Scientist: The target is a DUF2384 domain-containing protein from Deferribacterales.

Target sequence: MLANREEFLPEHIDPKKLNHVALKSFFNICEKWGIKSYKDQMTLLGLTSKSTFYEWKKNLQGNLSKDTLERISYILGIYKALQILLPYSANEWIKTKNPIFDDRTPLEIMLKGRVADLYIIKRYLDAERGSLYD

Starting minibinder: MKKKLKENLKFLIKFYNSLFSDDDDEESKFGFKFAVYVMFSDEELEIFKKYFKDGKDLLEFVKKVKTPEGLEKYFK

The two are predicted to dock like this:
Amino acid sequence: MLANREEFLPEHIDPKKLNHVALKSFFNICEKWGIKSYKDQMTLLGLTSKSTFYEWKKNLQGNLSKDTLERISYILGIYKALQILLPYSANEWIKTKNPIFDDRTPLEIMLKGRVADLYIIKRYLDAERGSLYD
Amino acid sequence: MKKKLKENLKFLIKFYNSLFSDDDDEESKFGFKFAVYVMFSDEELEIFKKYFKDGKDLLEFVKKVKTPEGLEKYFK
């Protein structure tokens, strides 16, 4: 299993390039989802420092923690699943009330602030996509 | 080709185009390989491996096709 992923792993993981691409991807997704609030973006990143957040956003560079990188990876996975599952409404889903989440929006759940909250949404979408193939 | 492979390739083409310019540089290559590694399950990578030697091969294909519409000639 892990050996199959090595062909697609970058040969050199430069932390600076990793952090740059992670932030670039995160802010691009926020724009597509219409998440404009700095407080919401900080919550999704697991940041409590407003000055750190604005430095990262300005420079698209910073020393991202393992926790923040994990959060971004789940957000990337959510974005991918939505683009595939919902070709016409993918970017609206996160802000649409959903009976599965007791008529809360998925974004409301993601904004509870824990890494597990992001994972729950990602896992749900991955399962929905899996059911379409098999 | 499987439906799942086609959907994943369409996503990758759109994702690559949304993040990177037409310029081919180290950031684009690293960003693409990072995205593939992070976003896809082991099962999905196994499917890619049947058609592409590695992430470089996959990236070259994505850049050659350029658009989701351009992918259609590789599927029936």

Colleague: Every structure and binding outcome here is a computed prediction, not a measurement.

Scientist: Take E27R with F34L, both in the binder's second helix. Glu27 hydrogen-bonds to the target's His20 and pairs with its Lys24, while Phe34 rests against its Leu18.

Colleague: Predicted affinity is about the same, so the starting design remains the template, the one we build on. Arg27 keeps the His20 bond and Leu34 still meets Leu18. The binder's Asp23 takes over the Lys24 salt bridge, which may cushion the charge reversal.

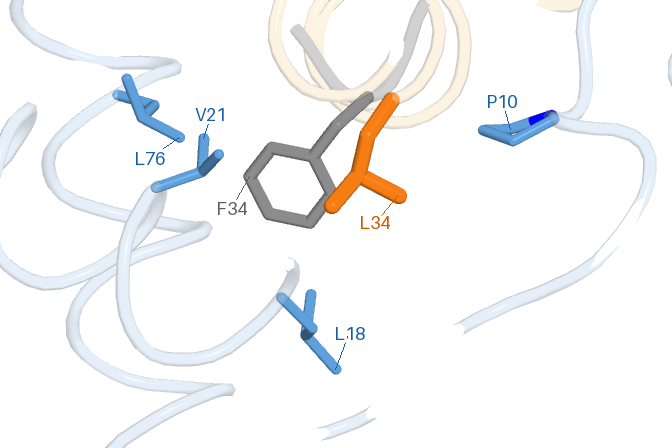
F34L near the target's Pro10, Leu18, Val21 and Leu76, with the old side chain gray, the new one orange and target residues blue. In every panel, a dashed line is a polar contact in that particular model; the text goes by what most predictions agree on, which may be fewer bonds.

Scientist: What about F30W? In the same helix, Phe30 lies across the target's Pro10, Ile13, Lys17, Leu18 and Val21.

Colleague: It is computed to be roughly neutral and isn't kept. Trp30 adds a hydrogen bond to the backbone of the target's His12 but leaves Val21, plausibly an even trade.

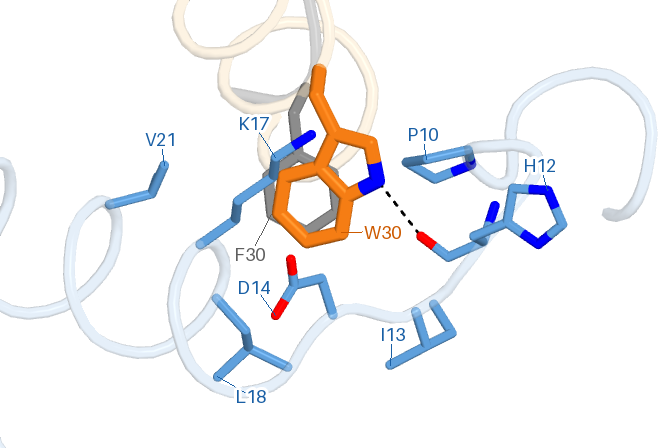
F30W among the target's Pro10, His12, Ile13, Lys17, Leu18 and Val21.

Scientist: And M39Y with E46Y? Met39, in helix 2, contacts the target's Leu76 and Lys80. Glu46, in helix 3, only grazes its Asn4.

Colleague: The pair is computed to be strongly unfavorable, with no reliable bound structure, and is dropped. A rigid ring may not fit where flexible methionine does, but either mutation could be responsible.

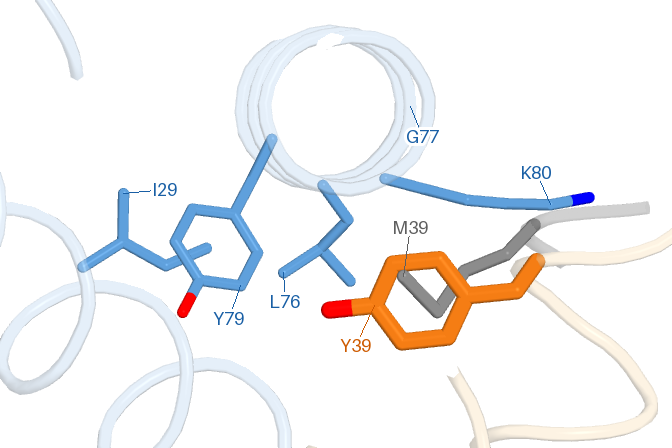
M39Y beside the target's Leu76, Gly77, Tyr79 and Lys80.

Scientist: Suppose F11W accompanies E46P. Phe11, in helix 1, nestles among the target's Tyr79, Lys80, Gln83 and Ile84, while Glu46 has just that faint contact.

Colleague: Predicted affinity is far lower, again without a trustworthy complex, so the template stands. Tryptophan could crowd the site, or proline, lacking a backbone NH, could disrupt helix 3. This variant can't separate the two.

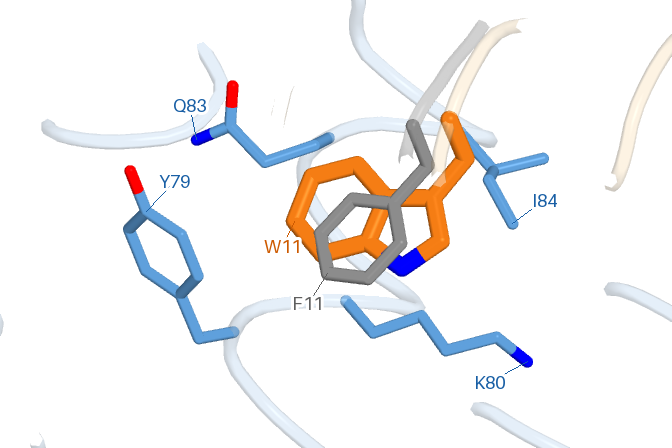
F11W with the target's Tyr79, Lys80, Gln83 and Ile84.

Scientist: How does F34W with F48L fare? Phe34 touches the target's Leu18, and Phe48, in helix 3, its Phe8.

Colleague: Predicted affinity is higher, and this becomes the template. Trp34 spans the target's Leu18, Val21, Ala22 and Leu76, while Leu48 retains Phe8. The larger ring probably fills a hydrophobic hollow between two target helices, though the gain belongs to the pair.

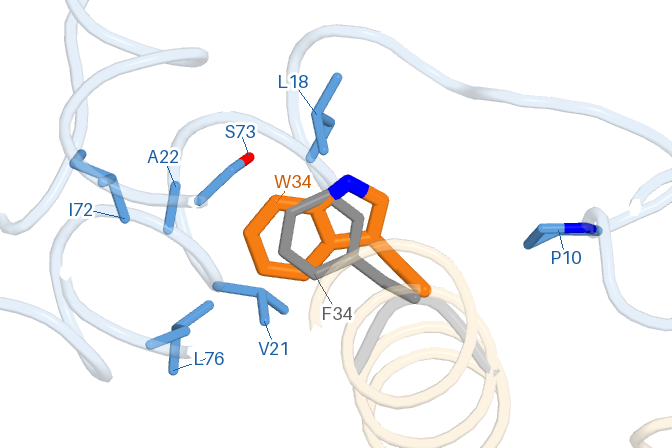
F34W amid the target's Leu18, Val21, Ala22, Ser73 and Leu76.

Scientist: What does L45V do? Leu45, in helix 3, leans on the target's Arg5 and Phe8.

Colleague: Predicted affinity hardly moves, and leucine stays. Valine reaches both residues too, so a shorter hydrophobic side chain seems sufficient.

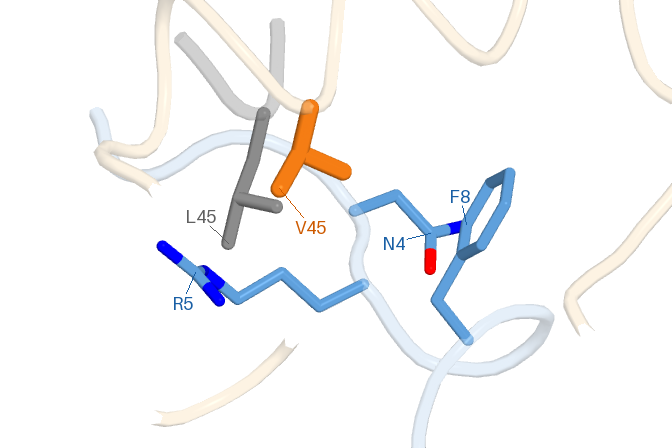
L45V next to the target's Asn4, Arg5 and Phe8.

Scientist: Consider F11Q alone, replacing the ring that sits among the target's Tyr79, Lys80, Gln83 and Ile84.

Colleague: That is computed to be very unfavorable, so Phe11 stays. Of those four, Gln11 holds only Gln83, with a hydrogen bond to its backbone. The binder's Glu7 and Asn8 also lose their polar links to the target's Arg129. One hydrogen bond apparently can't replace a well-fitted ring's broad nonpolar contact.

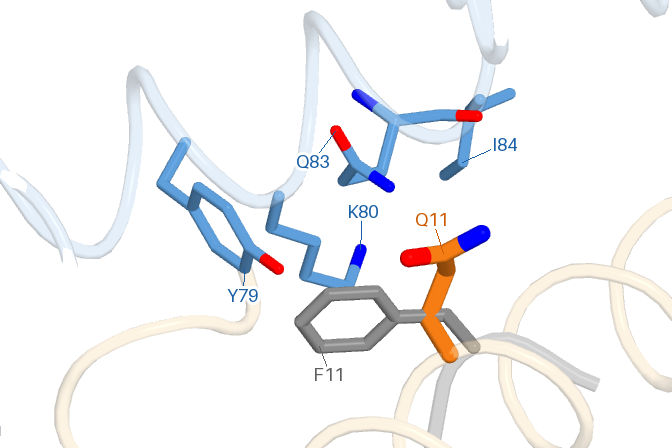
F11Q against the target's Tyr79, Lys80, Gln83 and Ile84.

Scientist: What happens with W34L? Trp34 currently covers the target's Leu18, Val21, Ala22 and Leu76.

Colleague: Predicted affinity is much lower, no dependable binding arrangement emerges, and tryptophan is retained. Leucine presumably leaves the hollow underfilled. Yet it was tolerated alongside Arg27 and Phe48, so the need for bulk here seems to depend on the rest of the binder.

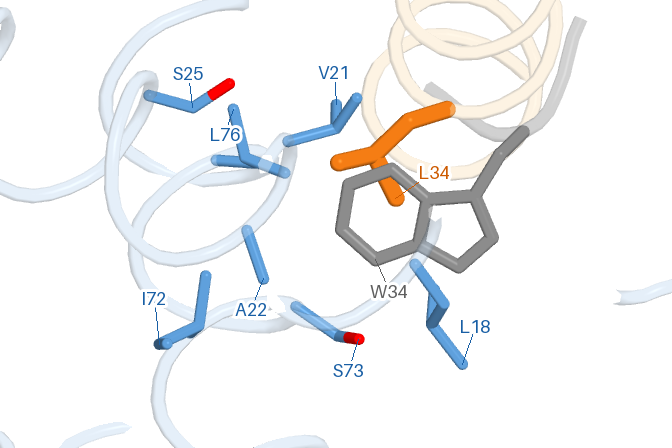
W34L laid onto the earlier design's pose, near the target's Leu18, Val21, Ala22 and Leu76.

Scientist: How about K4L, early in helix 1? In the template, Lys4 merely brushes the target's Arg129.

Colleague: The mutation is computed to be favorable and joins the template. Leu4 settles against the target's Leu132 and Tyr133, and the binder's Asn8 gains hydrogen bonds to Lys80 and Tyr133, although its Glu7 loses the Arg129 salt bridge. Leucine likely suits this nonpolar patch better than a positive charge beside an arginine.

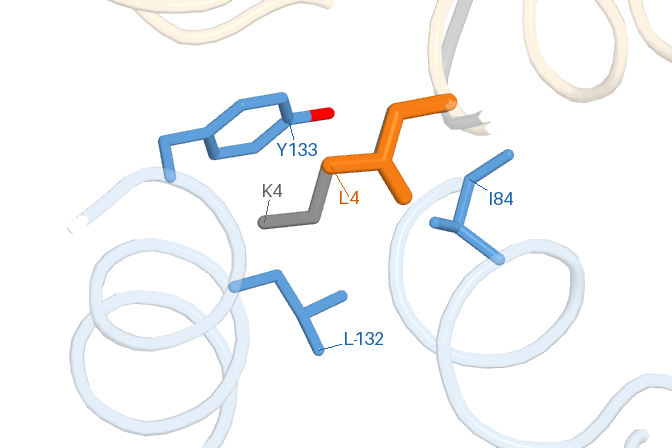
K4L with the target's Ile84, Leu132 and Tyr133, the old binder laid onto the new pose.

Scientist: And S18Y with D42Y? Ser18, in helix 1, scarcely meets the target's Asn28. Asp42, in helix 3, contacts its Ala3 and forms a salt bridge with its Arg5.

Colleague: Together they give far lower predicted affinity, and neither is kept. Tyr18 reaches the target's Asn28 and Lys32, but Tyr42 hardly engages Arg5. Losing that charge pair is a plausible cause, though a poor fit of Tyr18 can't be excluded.

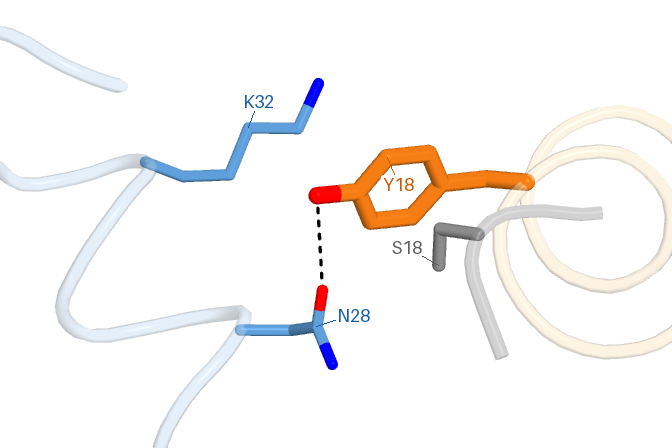
S18Y beside the target's Asn28 and Lys32.

Scientist: Take L48A, where Leu48 lies against the target's Phe8.

Colleague: Predicted affinity is lower, so leucine remains. Alanine makes only a glancing contact with Phe8. Phenylalanine and leucine both reach that ring, suggesting the position needs more hydrophobic bulk than a methyl group offers.

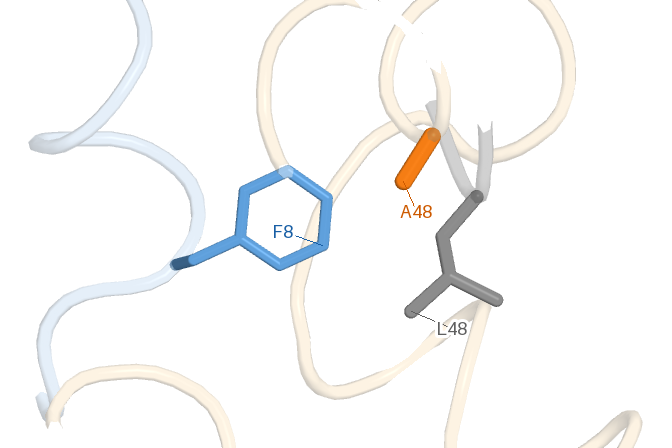
L48A facing the target's Phe8.

Scientist: What of E44L? Glu44, in helix 3, forms salt bridges with the target's Lys80 and Arg129 and hydrogen-bonds to its Tyr133.

Colleague: It is computed to be highly unfavorable and is discarded. Leu44 only skims Lys80 and Arg129, and all three polar interactions vanish. Two positive charges close together probably need a carboxylate to balance them.

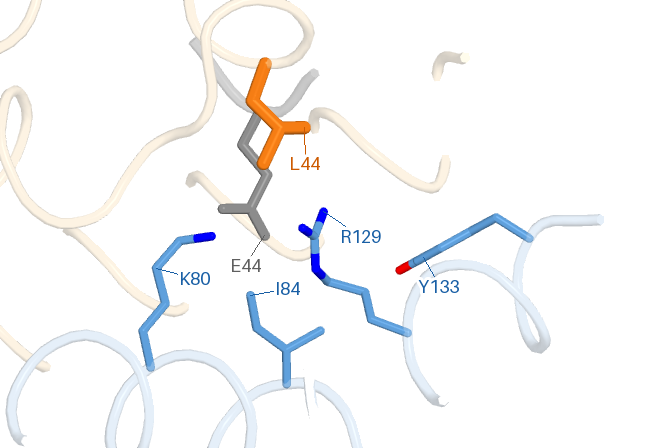
E44L among the target's Lys80, Ile84, Arg129 and Tyr133.

Scientist: Then E27D, which keeps the charge? In this template, Glu27 lies along the target's Lys17 and forms a salt bridge with it.

Colleague: Predicted affinity comes out lower, and glutamate stays. Asp27, one carbon shorter, still touches Lys17 but loses the bridge. Since arginine was tolerated in an earlier paired variant, reach may matter more than charge alone. Aspartate is also a poorer helix former.

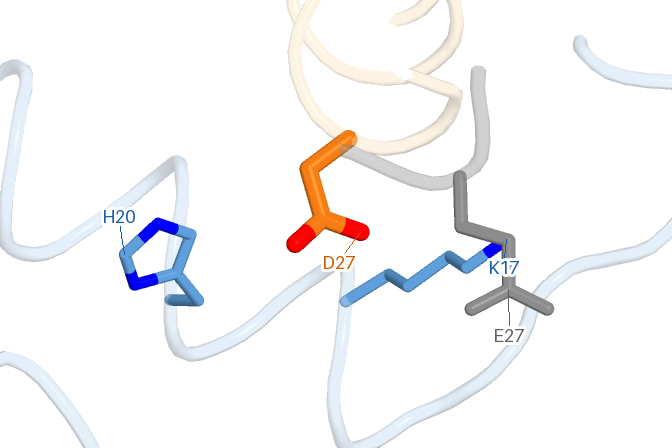
E27D near the target's Lys17 and His20.

Scientist: What about G31M? Gly31, in helix 2, makes minimal contact with the target's Val21.

Colleague: This is computed to be strongly unfavorable, so glycine is kept. Met31 does press against Val21, but the binder's Asn8 and Ile47 lose their contacts with the target's Tyr133. The added bulk may shift how the binder sits, though the contacts don't establish that.

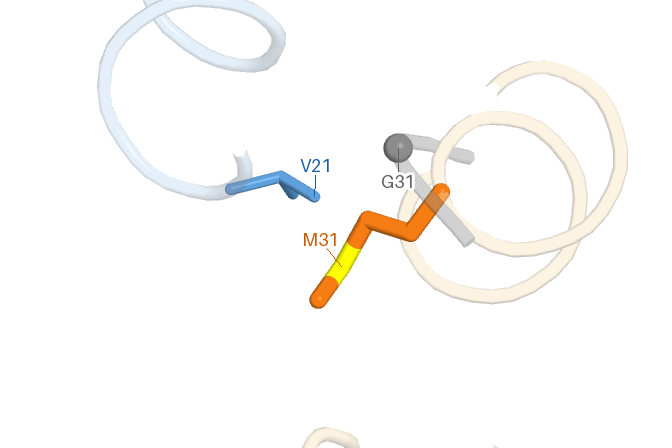
G31M opposite the target's Val21.

Scientist: How does Y37S do? Tyr37, in helix 2, rests on the target's Arg5 and Leu9, and its backbone hydrogen-bonds to Arg5.

Colleague: Predicted affinity is essentially unchanged, as is the template. Ser37 preserves the backbone bond and the Leu9 contact, so the ring appears dispensable.

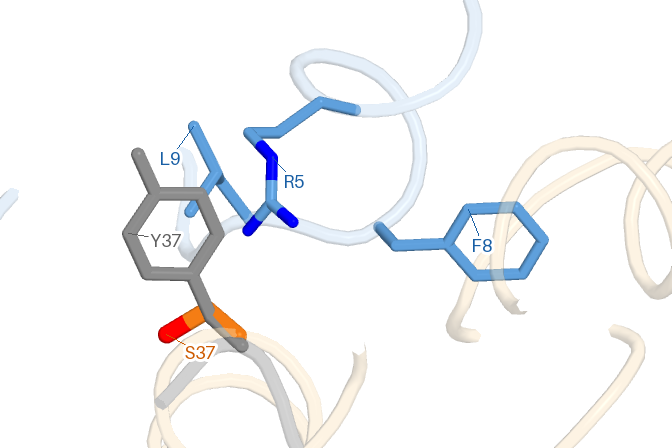
Y37S by the target's Arg5, Phe8 and Leu9.

Scientist: And K33L? Lys33, also in helix 2, touches the target's Pro10.

Colleague: Predicted affinity is higher, and the mutation enters the template. Leu33 touches the same proline, whose nonpolar ring may prefer an uncharged neighbor. Elsewhere, the binder's Phe15 gains the target's Ser25 and Ile29, and its Asp25 pairs with Lys17, while other contacts disappear. The local contact alone doesn't explain the gain.

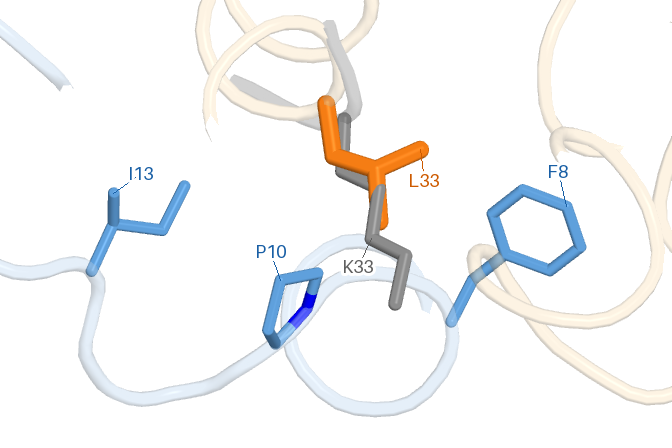
K33L alongside the target's Phe8, Pro10 and Ile13.

Scientist: Which design is best overall?

Colleague: The one carrying K4L, K33L, F34W and F48L. Its modelled interface is confident, and its predicted affinity is far higher than the starting design's.

Its sequence: MKKLLKENLKFLIKFYNSLFSDDDDEESKFGFLWAVYVMFSDEELEILKKYFKDGKDLLEFVKKVKTPEGLEKYFK

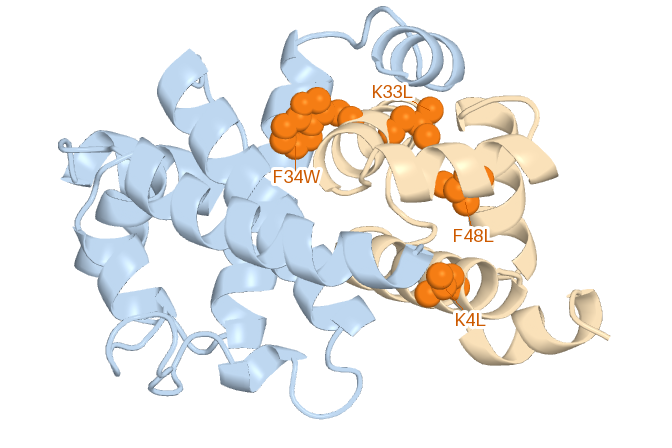
The whole final complex, target pale blue and binder pale orange, with side chains that differ from the start as orange spheres.

Scientist: So what does this target want from a binder?

Colleague: The predictions favor well-fitted hydrophobic side chains at several sites. Trp34 covers the target's Leu18, Ala22 and Leu76, and Phe11 its Tyr79, Lys80 and Gln83. Leucine suits position 4 against the target's Leu132 and Tyr133, position 33 against its Pro10, and position 48 against its Phe8.

They also favor acidic residues that reach the target's positive charges: Glu44 for Lys80 and Arg129, glutamate over aspartate at 27 near Lys17, and possibly Asp42 for Arg5. Binder positions 30, 37 and 45 look more forgiving, each tolerating the one substitution tried.

In these later templates, they disfavor glutamine at 11, shrinking 34 to leucine or 48 to alanine, replacing the acid at 44 with leucine, and adding bulk at Gly31. Tyrosine at 18, 39, 42 or 46, tryptophan at 11 and proline at 46 deserve caution, but each appears only in a paired variant, so its own effect is unresolved.